# Fitting a minibinder to ferrous iron transport protein A

A phenylalanine follows a proline in one loop of ferrous iron transport protein A from Micrococcales, offering an aromatic ring to a binding partner. The site continues across neighbouring strands to a helical patch of greasy and charged side chains.

Target sequence: MKDLSRVASRLGKRRVPVAARVPRTLDSVAIGEAGVTVSGFRADVAPEIGRRLGDLGFVVGAPVTVVRRAPFSGPVIVDIAGYEIALRVGEARRIVVSEAR

Starting 77-residue minibinder: QFLEELKKKPPITVFKDTEEVYEIQNKVYEVYKESGMSEKEFLEFLKKDPLKAKKLLKNFSDEELIKFYKMRGFDFQ

Co-folded model of the target and the binder:
């Protein structure tokens, strides 16, 4: 019996280093960083929470800019859908983002 | 009452008055800078003892402090 297939299966999808491939969330976006768009919500976000965030303008493809950050890893102030809103870090962590092309 | 407001946990907390949020957070940060505590120690103090924190933050109204705490998302109880 060749156990190489089990080993290959455990290494199955070759993982790129976490920093390069980890889904990025809004709390990690730099102030003034250009070309950032909403790509969804984290998988553990309850559907009701995702709906409320979507109502605020956080929909797939929406451009988002971090305008300011409060100290102490405090709330982030973002520009979304033509207005500013303050989010707790916990809410910002729910919002997955990507670079626009 | 102050403590009762801090225990309320709406499913999502956001504020559209971003200038007020930013100003409140920075004013608390200034108190931290004069406190002699590390950042971690100060945040734990705010979380563990909000009534004592309120006494230290004497220049803030209850409404301002409730907003500060709600935007931090500390878990009480």
């Amino acid at each position: 019996m060749k156990d190489l297939s089990r080993v290959a299966s455990r290494l199955g999808k070759r993982r790129v280093p976490v920093a390069a491939r980890v889904p990025r969330t809004l709390d990690s976006v730099a102030i003034g960083e250009a070309g950032v768009t909403v790509s969804g919500f984290r998988a553990d976000v309850a559907p009701e929470i995702g709906r409320r965030l979507g109502d605020l303008g956080f929909v797939v493809g929406a451009p988002v800019t971090v305008v300011r950050r409060a100290p102490f890893s405090g709330p982030v102030i973002v520009d979304i859908a033509g207005y500013e809103i303050a989010l707790r870090v916990g809410e910002a962590r729910r919002i997955v983002v990507s670079e626009a092309r | 009452q102050f403590l009762e407001e801090l225990k309320k946990k709406p499913p999502i907390t956001v504020f559209k008055d971003t200038e007020e949020v930013y100003e409140i957070q920075n004013k608390v940060y200034e108190v931290y800078k004069e406190s002699g505590m590390s950042e971690k120690e100060f945040l734990e103090f705010l979380k563990k003892d909000p009534l004592k924190a309120k006494k230290l933050l004497k220049n803030f109204s209850d409404e301002e402090l409730i907003k500060f705490y709600k935007m931090r998302g500390f878990d009480f109880q």

All structures and effects here are predicted by models, and none has been checked at the bench. Each candidate carries mutations in the binder and is compared with the baseline, the best design so far.

## p.Ile12Leu, p.Thr13Val and p.Phe15Tyr

In a binder loop, Ile12 touches target Arg52, Leu53 and Glu91, Thr13 meets Arg88 and makes a backbone hydrogen bond to Glu91, and Phe15 pairs backbones with Ala86. What do three modest substitutions do?

Predicted affinity increases, and this candidate becomes the baseline. The partners stay the same apart from the lost Glu91 hydrogen bond, so the contacts explain little, and no single mutation can take credit.

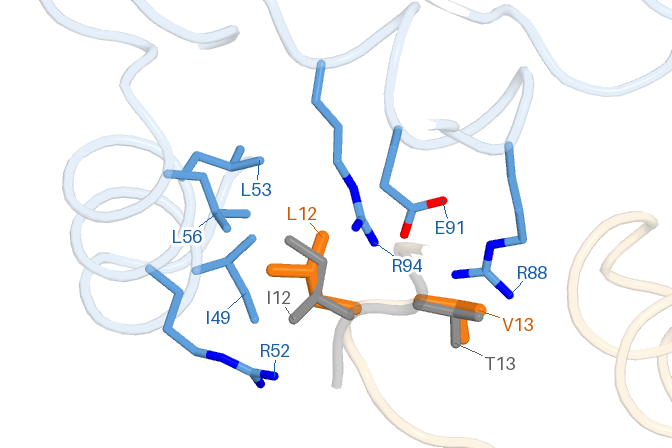
Close-up of p.Ile12Leu and p.Thr13Val with target Arg52, Leu53, Arg88 and Glu91, showing old side chains in gray, new ones in orange and target residues in blue. In every panel, a dashed line is a polar contact in that particular model; the text follows the consensus of the predictions, so the two can differ.

## p.Arg72Tyr

Binder Arg72 lies against target Phe72 and hydrogen-bonds to the backbone of that residue and Pro71. Can tyrosine do this job?

The mutation is predicted to destabilize the complex. Tyrosine keeps those interactions and adds target Gly74, leaving the loss unexplained by contacts. Perhaps a flexible, charged side chain suits this backbone better.

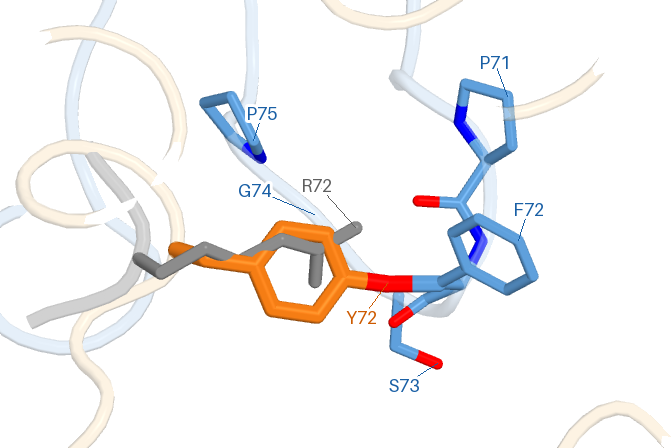
Binder p.Arg72Tyr beside the target loop from Pro71 to Pro75.

## p.Val14Ala

Binder loop residue Val14 rests among target Leu56, Ile85 and Leu87. How much does its bulk matter?

Predicted affinity hardly moves. Alanine retains only Ile85, suggesting that the other hydrophobic contacts contribute little. The baseline keeps valine.

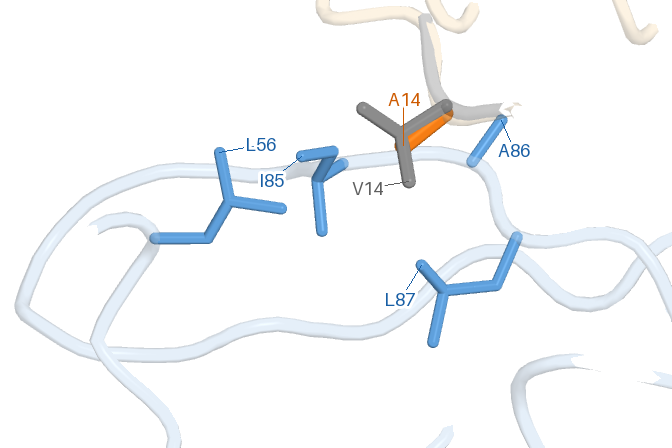
Binder p.Val14Ala with target Leu56, Ile85, Ala86 and Leu87.

## p.Gly73Trp

Gly73, in another binder loop, only grazes target Arg88. What happens with a large ring here?

Predicted affinity decreases. Tryptophan gets no better hold on Arg88, while binder Leu12 gains target Ile49 and binder Lys16 loses Ile85. The loop may need glycine's flexibility.

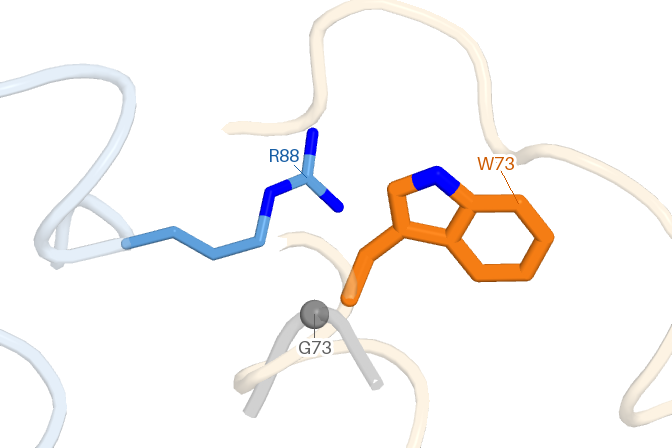
Binder p.Gly73Trp with target Arg88.

## p.Leu12Trp, p.Val13Tyr and p.Tyr32Leu

Binder Leu12 contacts target Arg52, Leu53 and Glu91, Val13 contacts Arg88, and helical Tyr32 contacts Phe72. What follows from enlarging the first two and shrinking the third?

Together they are predicted to destabilize the complex. Positions 13 and 32 keep their partners, but Trp12 trades Leu53 and Glu91 for Ile49, and binder Lys16 leaves target Tyr83 and Ile85. The added bulk may unseat the loop.

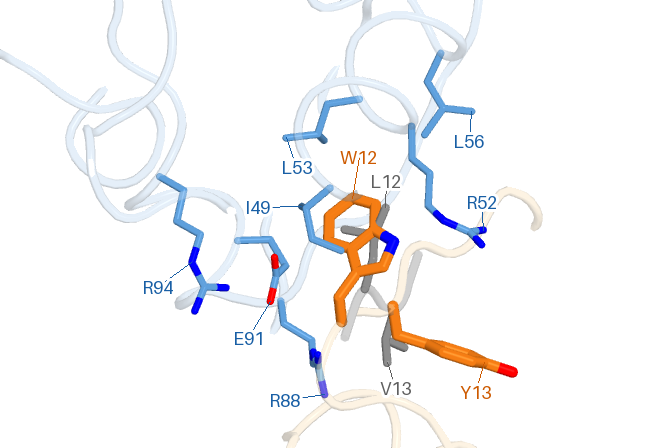
Binder p.Leu12Trp and p.Val13Tyr with target Ile49, Arg52, Leu53, Arg88 and Glu91.

## p.Tyr15Thr, p.Leu43Phe and p.Met71Ala

Binder Tyr15 pairs backbones with target Ala86. From their helices, Leu43 touches target Phe72 and Met71 spans Pro75, Ala86, Leu87 and Arg88. How does the interface take these replacements?

Predicted affinity decreases sharply. Thr15 and Phe43 preserve their contacts, whereas Ala71 reaches only Pro75, and the binder loop shifts around target Arg88. Losing methionine's long nonpolar reach is a plausible cause, though it is not isolated.

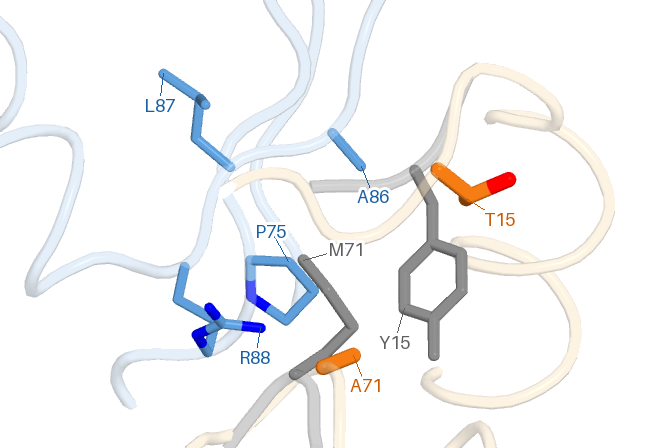
Binder p.Met71Ala and p.Tyr15Thr with target Pro75, Ala86, Leu87 and Arg88.

## p.Glu19Asp

On a binder helix, Glu19 forms a salt bridge with target Arg68. Does the acid's length matter?

Predicted affinity is about the same, and the baseline stands. Aspartate keeps the bridge while lying near the like charge of target Glu84, so either acid appears to serve.

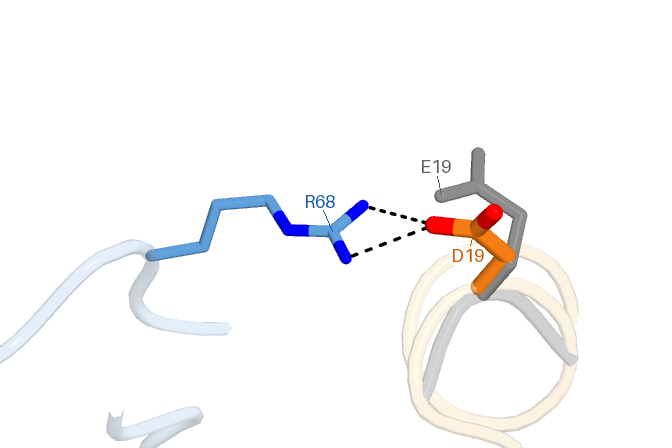
Binder p.Glu19Asp with target Arg68.

## p.Tyr15Lys, p.Tyr22Val and p.Leu43Ile

Binder Tyr15 bonds to the backbone of target Ala86, helical Tyr22 covers Arg68, Ala70 and Ile77, and Leu43 meets Phe72. What if both tyrosines go and the leucine becomes its isomer?

There is no clear change in predicted affinity, so nothing is adopted. Lys15 exchanges the backbone bond for contact with target Leu56 and Ile85, Val22 retains Arg68 and Ile77, and Ile43 still meets Phe72. New loop contacts may offset those lost.

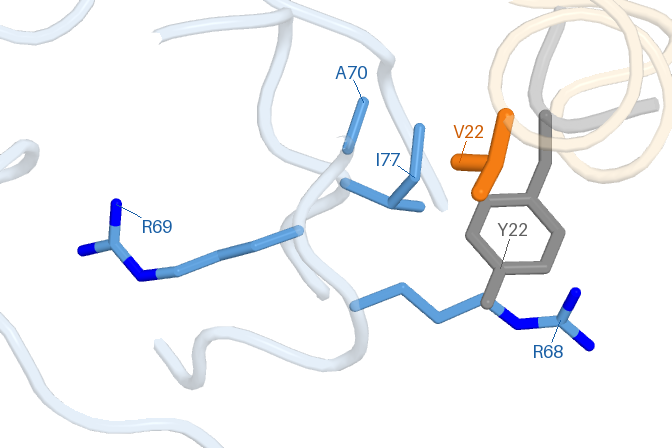
Binder p.Tyr22Val with target Arg68, Arg69, Ala70 and Ile77.

## p.Leu12His

Binder Leu12 nestles against target Arg52, Leu53 and Glu91. Would a polar ring suit these partly charged surroundings?

The exchange is predicted to destabilize the complex. Histidine merely brushes target Ile49, and binder Pro11 and Lys16 also lose contacts. This lone mutation suggests that leucine anchors the loop, probably against Leu53 and the nonpolar stems of the charged residues.

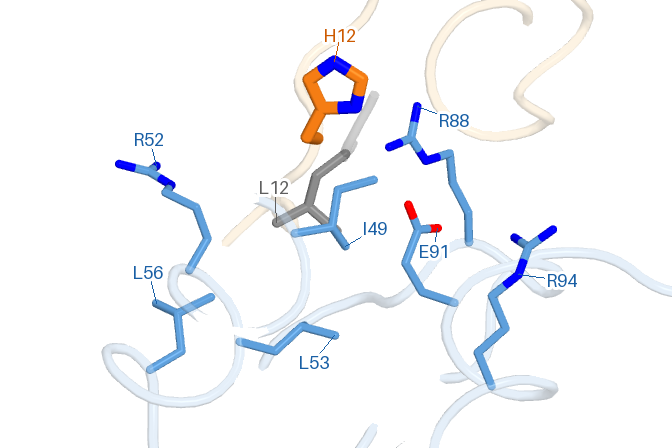
Binder p.Leu12His with target Ile49, Arg52, Leu53 and Glu91.

## p.Leu12Arg, p.Lys16Ser and p.Tyr22Ser

Binder Leu12 sits by target Arg52, Leu53 and Glu91, Lys16 lies along Tyr83 and Ile85, and Tyr22 covers Arg68, Ala70 and Ile77. How do arginine and two serines compare?

A large decrease in predicted affinity follows. Arg12 makes a backbone hydrogen bond to target Arg88, Ser16 skims Glu84, and Ser22 hydrogen-bonds to Arg68. These polar contacts apparently cannot replace the lost packing.

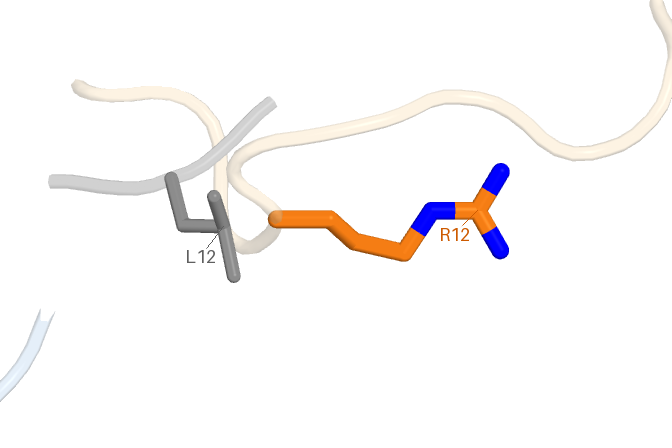
Binder p.Leu12Arg, with the old binder overlaid on the new pose and no target residue near enough to draw.

## p.Phe42Trp, p.Leu43Asp and p.Lys70Glu

Binder Phe42 and Leu43 both touch target Phe72, while helical Lys70 hardly reaches Arg88. What do a larger ring and two acids bring?

Predicted affinity is essentially unchanged, as is the baseline. Trp42 holds Phe72, Asp43 and Glu70 make only marginal contact, and binder Arg72 loses its hydrogen bonds to the target loop. Those bonds and Leu43 seem dispensable here, unless tryptophan compensates.

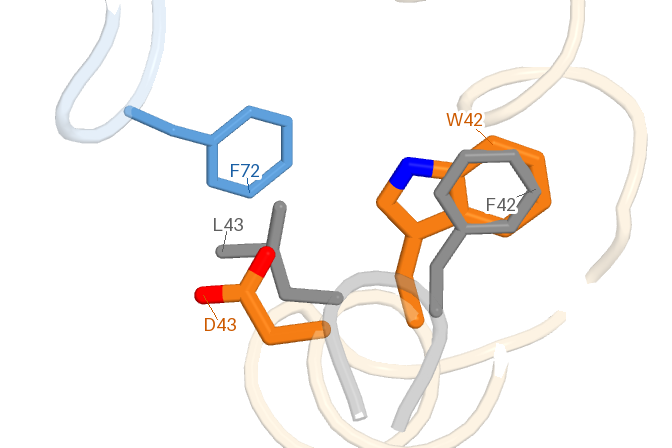
Binder p.Phe42Trp and p.Leu43Asp with target Phe72.

## p.Leu12Gln, p.Lys16Glu and p.Lys70Arg

Binder Leu12 contacts target Arg52, Leu53 and Glu91, Lys16 contacts Tyr83 and Ile85, and Lys70 is at the fringe of Arg88. What comes of an amide, a charge reversal and a different base?

They are predicted to destabilize the complex greatly. Gln12 only skims target Arg52, Glu16 skims Glu84 and Ile85, and Arg70 stays peripheral. The loop probably loses its anchor, and Glu84 may repel the new acid.

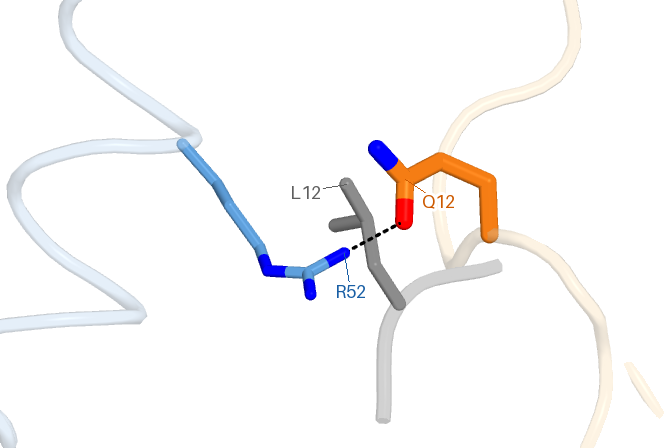
Binder p.Leu12Gln with target Arg52, the old binder overlaid on the new pose.

## p.Leu12Val, p.Tyr15Phe and p.Thr18Tyr

Binder Leu12 meets target Arg52, Leu53 and Glu91, and Tyr15 bonds to Ala86. Helical Thr18 fits against Ile77, Glu84, Ile85 and Ala86, hydrogen-bonding to Glu84. What does redistributing bulk do?

Predicted affinity decreases steeply. Val12 touches only target Ile49 and Arg52, while Phe15 keeps the backbone bond. Tyr18 keeps threonine's partners and adds Arg68, but the salt bridge from binder Glu19 disappears. Crowding at 18 and a poorer fit at 12 may both contribute.

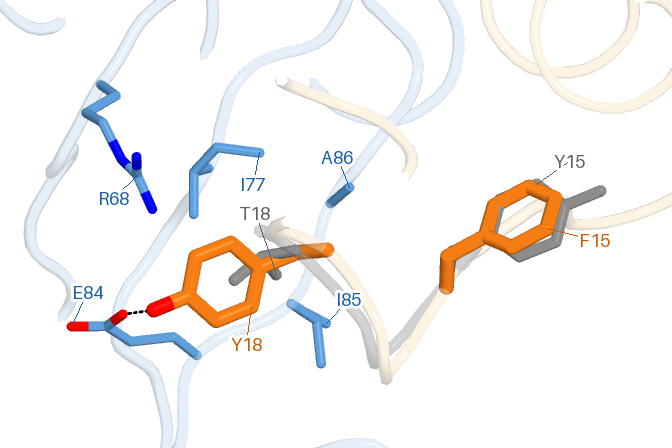
Binder p.Thr18Tyr and p.Tyr15Phe with target Arg68, Ile77, Glu84, Ile85 and Ala86.

## p.Gln25Phe

Further along that binder helix, Gln25 touches target Ala70 and Pro75. How does an aromatic ring fare here?

It is predicted to stabilize the complex, and this candidate becomes the baseline. Phe25 adds target Pro71 and Gly74, and binder Val28 and Phe68 now reach Phe72, although Val21, Asn26 and Arg72 each give something up. The ring likely complements this nonpolar loop better than an amide does.

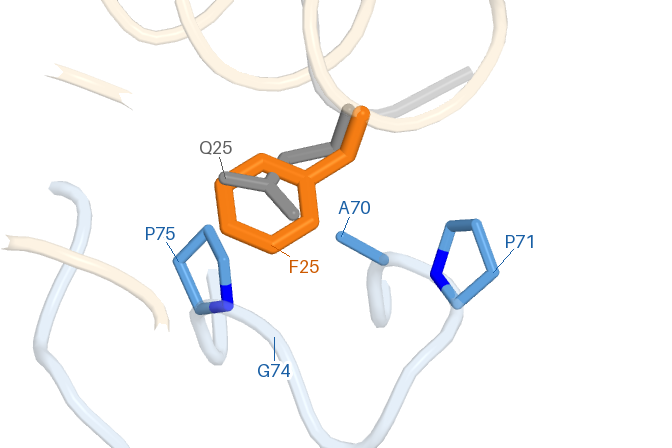
Binder p.Gln25Phe with target Ala70, Pro71, Gly74 and Pro75.

## p.Phe25Trp, p.Tyr29Leu and p.Gly73Glu

Binder Phe25 covers target Ala70, Pro71, Gly74 and Pro75, nearby Tyr29 touches Pro71 and Phe72, and Gly73 grazes Arg88. What about a larger ring, a leucine and an acid?

The result is a large decrease in predicted affinity. Yet Trp25 adds target Phe72, Leu29 keeps its partners, and Glu73 forms a salt bridge with Arg88. Binder Leu12 loses Ile49 and Phe68 loses Phe72, but the contacts give no clear explanation. Replacing glycine may again be costly.

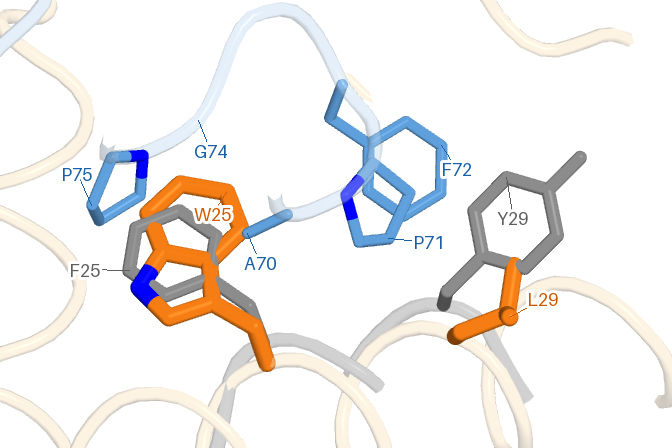
Binder p.Phe25Trp and p.Tyr29Leu with target Ala70, Pro71, Phe72, Gly74 and Pro75.

## p.Pro11Leu, p.Thr18Ile and p.Leu43His

Binder loop residue Pro11 touches target Ile49 and makes a backbone hydrogen bond to Arg94. Thr18 sits on the target strands, bonded to Glu84, and Leu43 meets Phe72. Can all three be exchanged?

This combination is predicted to destabilize the complex severely. Leu11 barely reaches the target, Ile18 keeps threonine's neighbours without the hydrogen bond, and His43 has no stable partner. Since aspartate was tolerated at 43, the lost proline and hydroxyl are likelier causes.

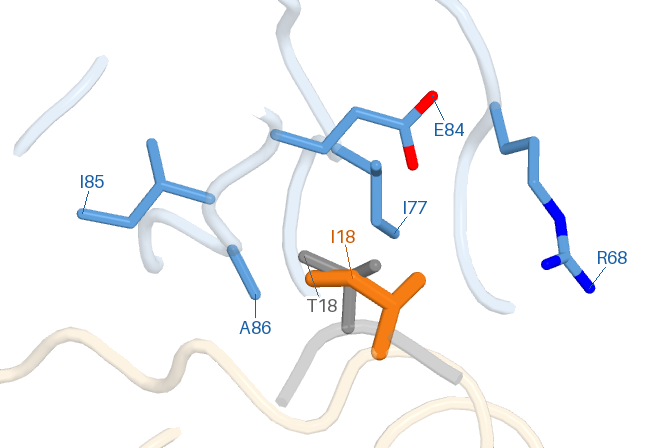
Binder p.Thr18Ile with target Arg68, Ile77, Glu84, Ile85 and Ala86.

## What the target asks of a binder

The best design carries p.Ile12Leu, p.Thr13Val, p.Phe15Tyr and p.Gln25Phe. Its interface is modelled with confidence, and its predicted affinity is far above that of the start.

Final sequence: QFLEELKKKPPLVVYKDTEEVYEIFNKVYEVYKESGMSEKEFLEFLKKDPLKAKKLLKNFSDEELIKFYKMRGFDFQ

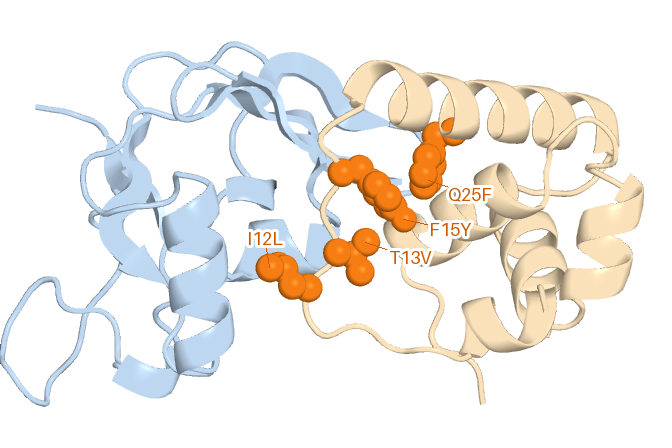
The final complex, with the target pale blue, the binder pale orange and side chains that differ from the start as orange spheres.

The predictions favor leucine at binder position 12, against target Ile49, Arg52, Leu53 and Glu91, and phenylalanine at 25, over the target loop from Ala70 to Pro75. Around target Phe72, they favor a largely hydrophobic cradle, with arginine rather than tyrosine at binder position 72.

On the evidence of combined mutations, they also favor keeping the binder's rigid Pro11, long Lys16 along target Tyr83 and Ile85, small hydroxyl-bearing Thr18 by Glu84, and nonpolar Met71 between Pro75 and Arg88. Binder position 19 accepts either acid opposite target Arg68, position 14 tolerates alanine, and 15, 22 and 43 allow some variation.

The changes to avoid, by these predictions, are polar or oversized residues at 12, replacement of binder Gly73, and trading fitted nonpolar surface for scattered polar contacts.